Antibody variants against bleomycin resistance protein

The target is bleomycin resistance protein from the Terrabacteria group: MTFLAATPALPVRDVARAVAFYRERLGFESPHVDPGFAVMRRDRVEIHLWEANNPSCPGAEPFLAGSASCRVRVTGLPQLYAEFQAQGVVHPNGALAGRPWGVDDFTILDIDGNAIGFDAPTGADS

The starting antibody Fv, numbered sequentially along each chain, is: VH: QVQLVQSGAEVKKPGASVKVSCKASGYTFTILYIHWVRQAPGQGLEWMGRINVASGRTKYAPRLQDRVTMTRDTSTSTVYMELSSLRSEDTAVYYCARLRLEEPDYWGQGTTVTVSS VL: DVVMTQSPLSLPVTLGQPASISCKSSQSLQLSGGSTFLNWFQQRPGQSPRRLIYWASDRSSGVPDRFSGSGSGTDFTLKISRVEAEDVGVYYCMQSLQDPYTFGQGTRLEIK

In silico complex, binder last:
Amino acid sequence: MTFLAATPALPVRDVARAVAFYRERLGFESPHVDPGFAVMRRDRVEIHLWEANNPSCPGAEPFLAGSASCRVRVTGLPQLYAEFQAQGVVHPNGALAGRPWGVDDFTILDIDGNAIGFDAPTGADS
Amino acid sequence: QVQLVQSGAEVKKPGASVKVSCKASGYTFTILYIHWVRQAPGQGLEWMGRINVASGRTKYAPRLQDRVTMTRDTSTSTVYMELSSLRSEDTAVYYCARLRLEEPDYWGQGTTVTVSS
Amino acid sequence: DVVMTQSPLSLPVTLGQPASISCKSSQSLQLSGGSTFLNWFQQRPGQSPRRLIYWASDRSSGVPDRFSGSGSGTDFTLKISRVEAEDVGVYYCMQSLQDPYTFGQGTRLEIK
């Protein structure tokens, strides 16, 4: 048996408004949208959005919206940073920087405050 | 203020191609998607597709998918829509637009393409 | 494709009177929470379109408050509380839930 991938599932307050944010600010497509749930895709990356205030969802609580984070490995990190900086989504403390463990990264906040970090090995995008 | 300025009117024969440009000016660094919408004479609006100006990724209306190509040139802040194998029913005004929700929309002035048989 | 159906297609209105335009979608445009991917556009004679309403009921910046949108699911309405001369034109609903985006046939508003 082989693990193939992990798919982040991020809690949001309003799936429709979050879908619009991911399309319009983050350049995702939405190949599947249901009441209370959406699949967001950009390139090979999938992120799932789920409604935190849905009483039919076990463990859902309105306070959970925006409480999650994930990290996405990318190519073209400086160009992506410029794209997201122009969209105004970069976390105030999450500007592009090098880290001691050999990556460059930056962080964005989605509409509800979920944090998405983007990274690449230092020098990989030269 | 964002402005979208399109190329001038075109007259084409059936079977030819047309390429319409849409140049963005003003605060263009916030534009992610440009949509293309056309309107045949006396008819309604038809969405043709969109292009992500940062990545160059496109999505086309299935009816036009085999004949439409959208591209961008980031150095000139210009997007292009090319429609091939023109037919008389492609006679229309072609608009580029920025349609982001919760922000003002912006439309080009329109480009008239006439396909005469 | 989601089919958008407007009625009426022609709407003569006396200046200063209210106007109402209906739009029906072939499937629900509403996800959870009541947010709805329904837009209204106005096209004045000889001009490019302009968005009036998004999220079924939210007015775009600079749109006068005499324009209001309502509805949910599959049934939507654009209302003009008091028609003014500059409101002459064609009005379109559009869904942006799924590709391809689709417009209604348009409603031509005229002053009688």

All structures and binding outcomes here are computed predictions, not measurements.

1. What follows from changing heavy leucine 101 to arginine, a CDR-H3 residue that rests against target Glu24 and hydrogen-bonds to it through its own backbone? The candidate ranks far worse than the starting design, which remains the incumbent. No reliable complex is predicted. Arginine might seem a natural partner for glutamate, but its length and the nearby target Arg25 may count against it.

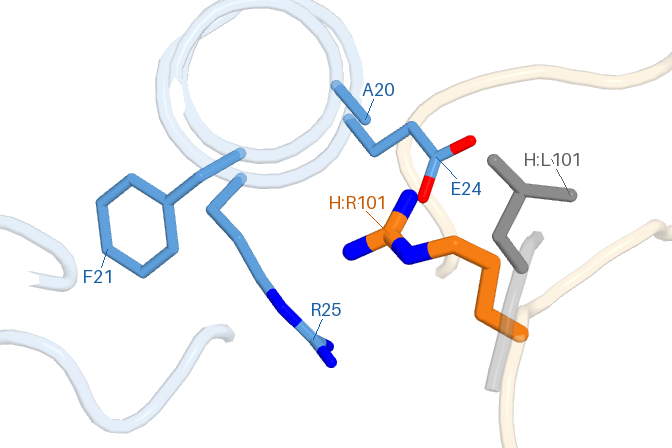
Heavy leucine 101 to arginine is overlaid on the earlier pose near target Glu24 and Arg25, with the old side chain gray, the new one orange and target residues blue. The close-ups each come from a single predicted structure, whose polar contacts are dashed; the text goes by what most predictions agree on, which may be fewer bonds.

2. Light Ser32, in CDR-L1, touches target Pro35 and hydrogen-bonds to target Glu51 and the Gly36 backbone, so how does light serine 32 to lysine fare? It ranks worse and is dropped. Its placement is uncertain, but lysine is probably too long to reproduce the close bonds of a small hydroxyl group.

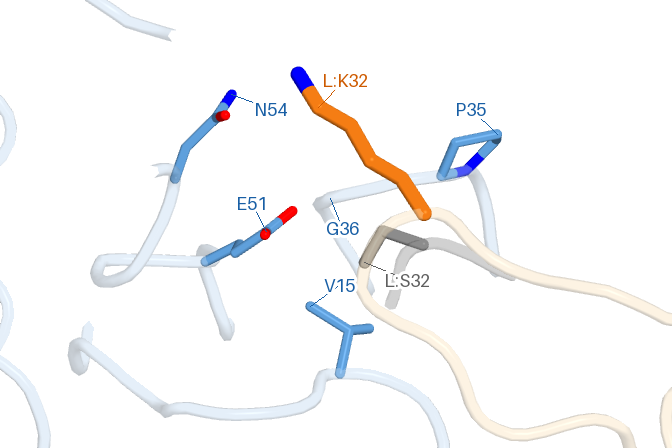
Light serine 32 to lysine appears with target Pro35, Gly36 and Glu51.

3. What if heavy serine 55 to valine, at a CDR-H2 site with no lasting target contact, joins light serine 32 to valine, which removes the hydroxyl beside target Gly36 and Glu51? The pair ranks far worse, and the incumbent stays. No clear binding arrangement emerges. Valine's side chain cannot hydrogen-bond, a plausible cost at light 32, though the heavy change may also contribute.

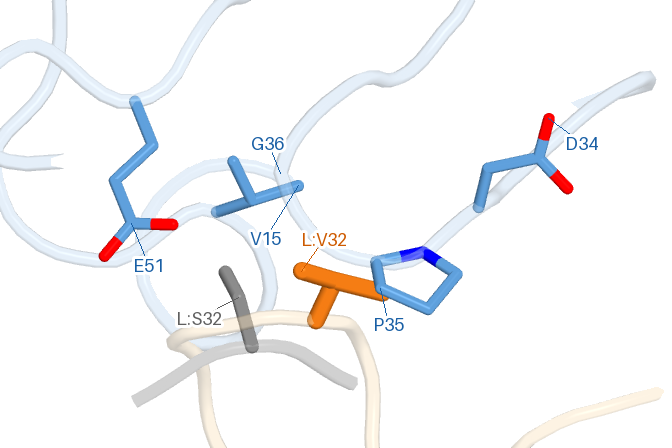
Light serine 32 to valine is overlaid on the earlier pose beside target Pro35, Gly36 and Glu51.

4. Heavy Arg100, in CDR-H3, lies against target Glu24 and Arg25 and hydrogen-bonds to target Gln87 and the Glu24 backbone, while light Phe37, in CDR-L1, touches target Ala16. What comes of heavy arginine 100 to lysine with light phenylalanine 37 to isoleucine? This candidate ranks far worse and is set aside. Its contacts cannot be assigned reliably. Charge and hydrophobicity are preserved, suggesting that shape or bonding geometry matters at one or both sites.

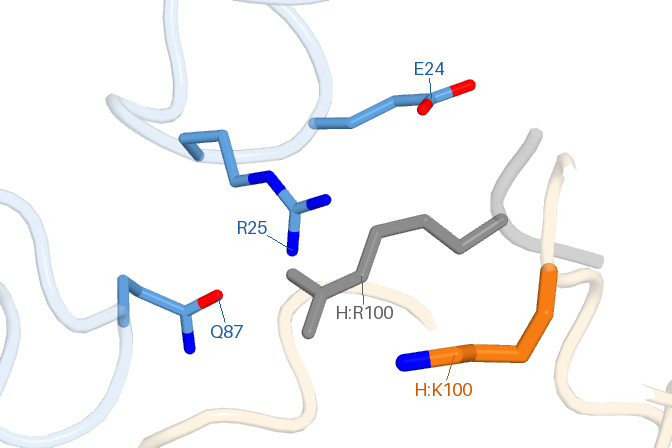
Heavy arginine 100 to lysine is overlaid on the earlier pose with target Glu24, Arg25 and Gln87.

5. How does heavy leucine 99 to lysine do, given that this CDR-H3 leucine only grazes target Glu24? It ranks far worse, leaving the incumbent in place. The predicted complex is uncertain, and so faint an original contact does not explain the loss. The leucine may instead support the loop's shape.

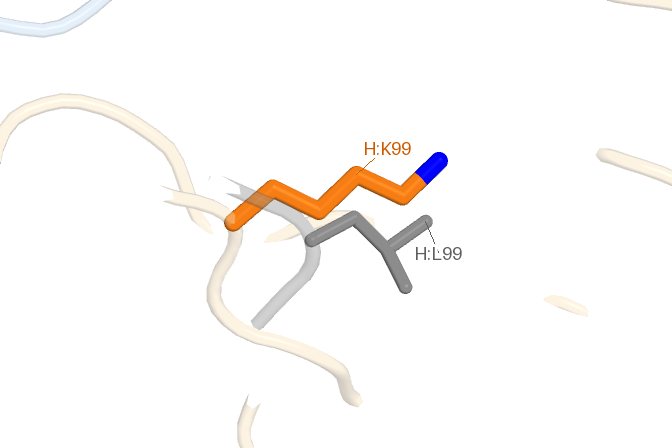
Heavy leucine 99 to lysine is shown with no target residue close enough to draw.

6. Light Asp99, in CDR-L3, sits near the similarly charged target Glu29, so what does light aspartate 99 to arginine bring? The reversal ranks far worse and is not kept. No dependable pose results, and the contacts do not explain why. One possibility is that the new arginine repels heavy Arg50, which already pairs with that glutamate.

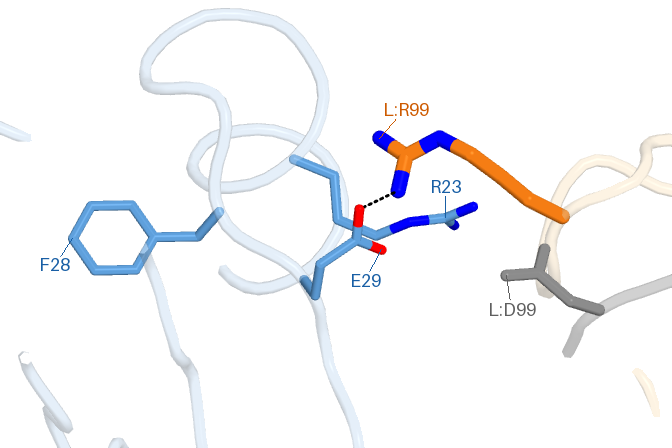
Light aspartate 99 to arginine appears with target Arg23, Phe28 and Glu29.

7. What happens with light serine 32 to aspartate, where the serine meets target Pro35, Gly36 and Glu51? The incumbent holds, as the candidate ranks far worse. Its position on the target is unresolved, but the acidic target residues Glu51 and Asp14 could repel aspartate. Together with the lysine and valine results, this suggests a preference for a small, neutral, polar side chain.

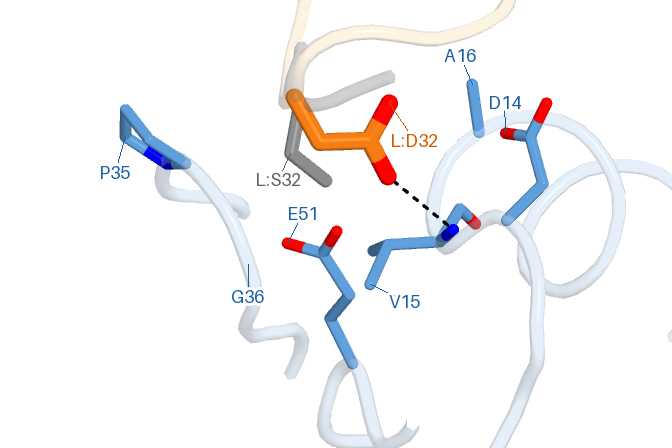
Light serine 32 to aspartate is drawn with target Asp14, Pro35, Gly36 and Glu51.

8. Heavy Arg50, in CDR-H2, forms a salt bridge with target Glu29. Where does heavy arginine 50 to threonine land? It ranks far worse and is discarded. There is no trustworthy pose to inspect, but threonine is short and uncharged, making loss of the bridge the likely cause.

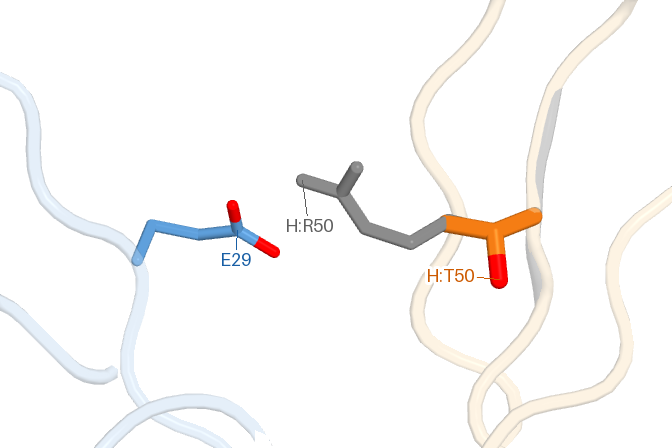
Heavy arginine 50 to threonine is overlaid on the earlier pose beside target Glu29.

9. Heavy Arg100 meets target Glu24, Arg25 and Gln87, and light Ser35, in CDR-L1, hydrogen-bonds to target Asp14 and Arg17. What is the effect of heavy arginine 100 to glutamate plus light serine 35 to isoleucine? Together they rank far worse, and neither is retained. The binding geometry is unclear. Glutamate may repel target Glu24, and isoleucine lacks the serine's hydroxyl, so either could be responsible.

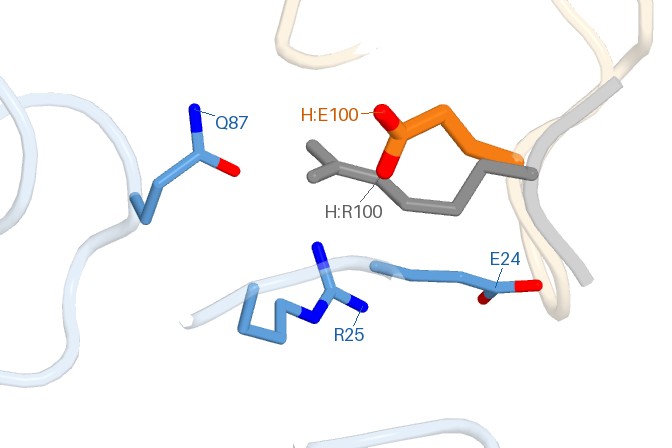
Heavy arginine 100 to glutamate is overlaid on the earlier pose with target Glu24, Arg25 and Gln87.

10. The backbone of heavy Thr30, in CDR-H1, hydrogen-bonds to target Gln87, whereas light Gln98, in CDR-L3, has no consistent target partner. How does heavy threonine 30 to asparagine with light glutamine 98 to tyrosine compare? It ranks better and becomes the incumbent. Heavy Asn30 only brushes target Ala86 and Gln87, while light Tyr98 settles against target Val33. An aromatic ring covering that hydrophobic side chain could explain the gain, but neither change is tested alone.

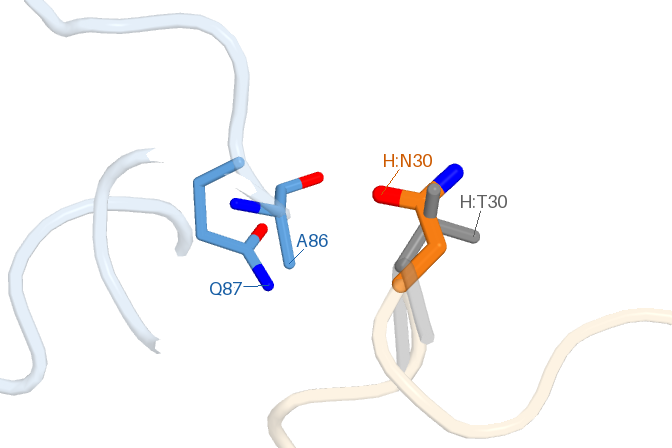
Heavy threonine 30 to asparagine appears with target Ala86 and Gln87.

11. What about heavy arginine 50 to asparagine with heavy arginine 100 to lysine, altering both the bridge to target Glu29 and the contacts with target Glu24, Arg25 and Gln87? The candidate ranks worse, so both arginines stay. Heavy Asn50 makes no stable target contact, and heavy Lys100 keeps most of the old contacts but loses the bond to the target Glu24 backbone. Target Glu29 now pairs with heavy Arg57 and is no longer near light Asp99, which may cushion the two lost interactions.

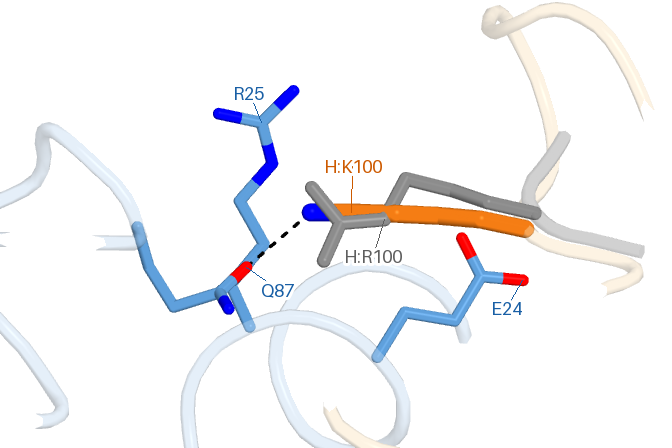
Heavy arginine 100 to lysine is drawn with target Glu24, Arg25 and Gln87.

12. Light Leu31, in CDR-L1, nestles against target Val15, Ala16, Val33 and Asp34 and shares a backbone hydrogen bond with target Gly36. What results from light leucine 31 to glutamate alongside heavy arginine 100 to glutamate, at the site facing target Glu24, Arg25 and Gln87? The combination ranks far worse and is dropped. No convincing complex is predicted. One new charge faces a largely hydrophobic patch and the other an existing glutamate, and either may be costly.

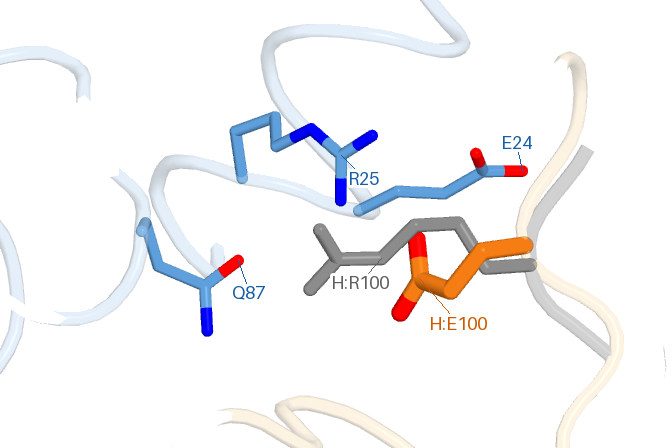
Heavy arginine 100 to glutamate appears beside target Glu24, Arg25 and Gln87.

13. Heavy Asn30 lightly touches target Ala86 and Gln87, and light Phe37 now lies against target Ala16 and Val19. How do heavy asparagine 30 to tryptophan and light phenylalanine 37 to tyrosine fare together? They rank far worse, and the incumbent is unchanged. The new contacts are uncertain. Tryptophan may be too bulky, or tyrosine's hydroxyl may suit the nonpolar helix surface poorly.

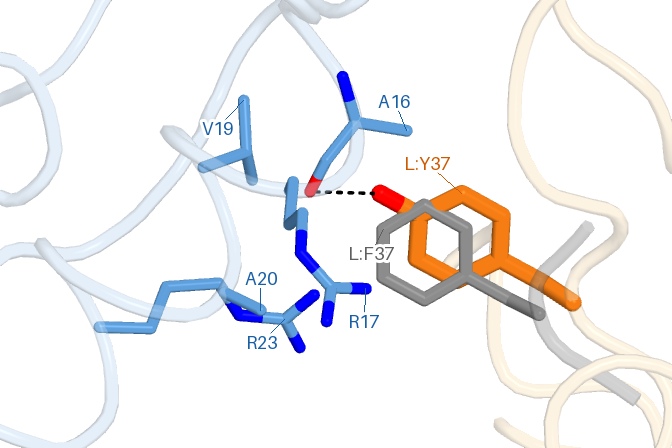
Light phenylalanine 37 to tyrosine is shown with target Ala16, Val19 and Ala20.

14. What does light leucine 31 to valine do, shortening the side chain that meets target Val15, Ala16, Val33 and Asp34? It ranks better and takes over as the incumbent. Valine gives up target Asp34 but keeps the other contacts, including the backbone bond to target Gly36. Light Phe37 gains contact with target Ala20, while light Tyr98 leaves target Val33. The patch seems to accept a smaller hydrophobic residue, though these exchanges do not clearly explain the gain.

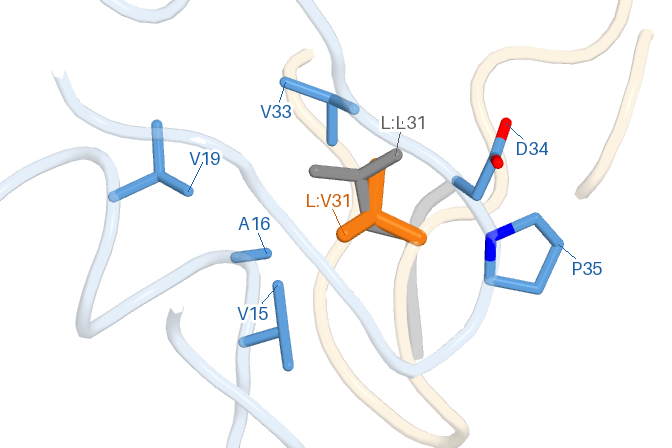
Light leucine 31 to valine appears with target Val15, Ala16, Val33 and Asp34.

15. Heavy Phe29, in CDR-H1, scarcely reaches target Ala86, and light Val31 contacts target Val15, Ala16, Val33 and Gly36. Where does heavy phenylalanine 29 to arginine with light valine 31 to leucine land? It ranks better, and both changes are kept. Heavy Arg29 rests on target Ala86 and hydrogen-bonds to the target Gln85 backbone. Light Leu31 and Tyr98 regain target Asp34 and Val33, respectively, while heavy Tyr33 loses contact with target Glu24 and light Phe37 with target Ala20. Only heavy Arg29 distinguishes this design from candidate 10, so its reach to the target helix probably supplies the gain.

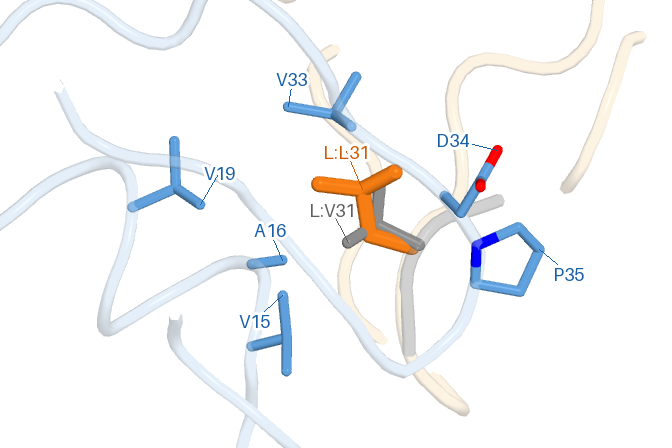
Light valine 31 to leucine is drawn with target Val15, Ala16, Val33 and Asp34.

Candidate 15 is the best overall and ranks far better than the start, with a confidently predicted interface. It carries heavy phenylalanine 29 to arginine, heavy threonine 30 to asparagine and light glutamine 98 to tyrosine.

Its sequence is: VH: QVQLVQSGAEVKKPGASVKVSCKASGYTRNILYIHWVRQAPGQGLEWMGRINVASGRTKYAPRLQDRVTMTRDTSTSTVYMELSSLRSEDTAVYYCARLRLEEPDYWGQGTTVTVSS VL: DVVMTQSPLSLPVTLGQPASISCKSSQSLQLSGGSTFLNWFQQRPGQSPRRLIYWASDRSSGVPDRFSGSGSGTDFTLKISRVEAEDVGVYYCMQSLYDPYTFGQGTRLEIK

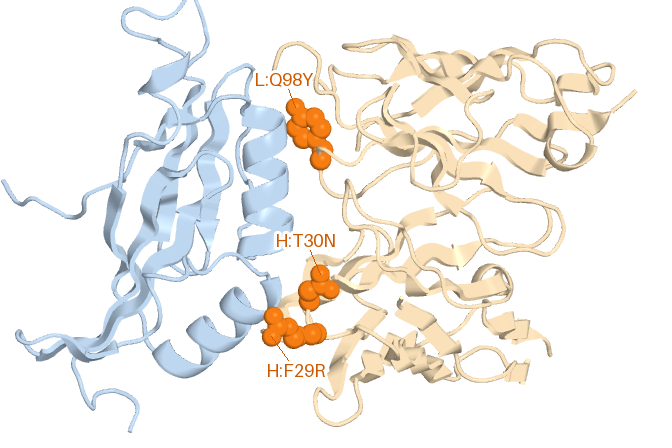
The whole final complex shows the target in pale blue and the binder in pale orange, with side chains that differ from the start as orange spheres.

The predictions favor a binder that covers the target helix from Val15 to Arg25 with nonpolar side chains and matches the surrounding charges. Leucine or valine suits light 31, beside target Val15, Ala16 and Val33. Aromatic light Phe37 and Trp55 lie along the helix, and heavy Leu101 and Arg100 meet target Glu24. Heavy Arg50 pairs with target Glu29. Further modelled salt bridges, never tested directly, join heavy Arg57 to target Asp43, heavy Glu103 to target Arg25, and heavy Glu102 and light Asp58 to target Arg17. Small hydroxyl side chains fit light 32 and 35, both bonding to target Asp14 in the final model. At the edges, the rankings favor a long hydrogen-bond donor at heavy 29 and possibly an aromatic ring at light 98.

The predictions disfavor positive charge at heavy 99, heavy 101 or light 99, either charge at light 32, and a short neutral residue at heavy 50. Every candidate replacing heavy Arg100 or light Phe37 also ranks worse, though each carries a second change. An opposite charge nearby on the target is not enough to justify adding a charged side chain, since size and neighboring residues appear to matter too.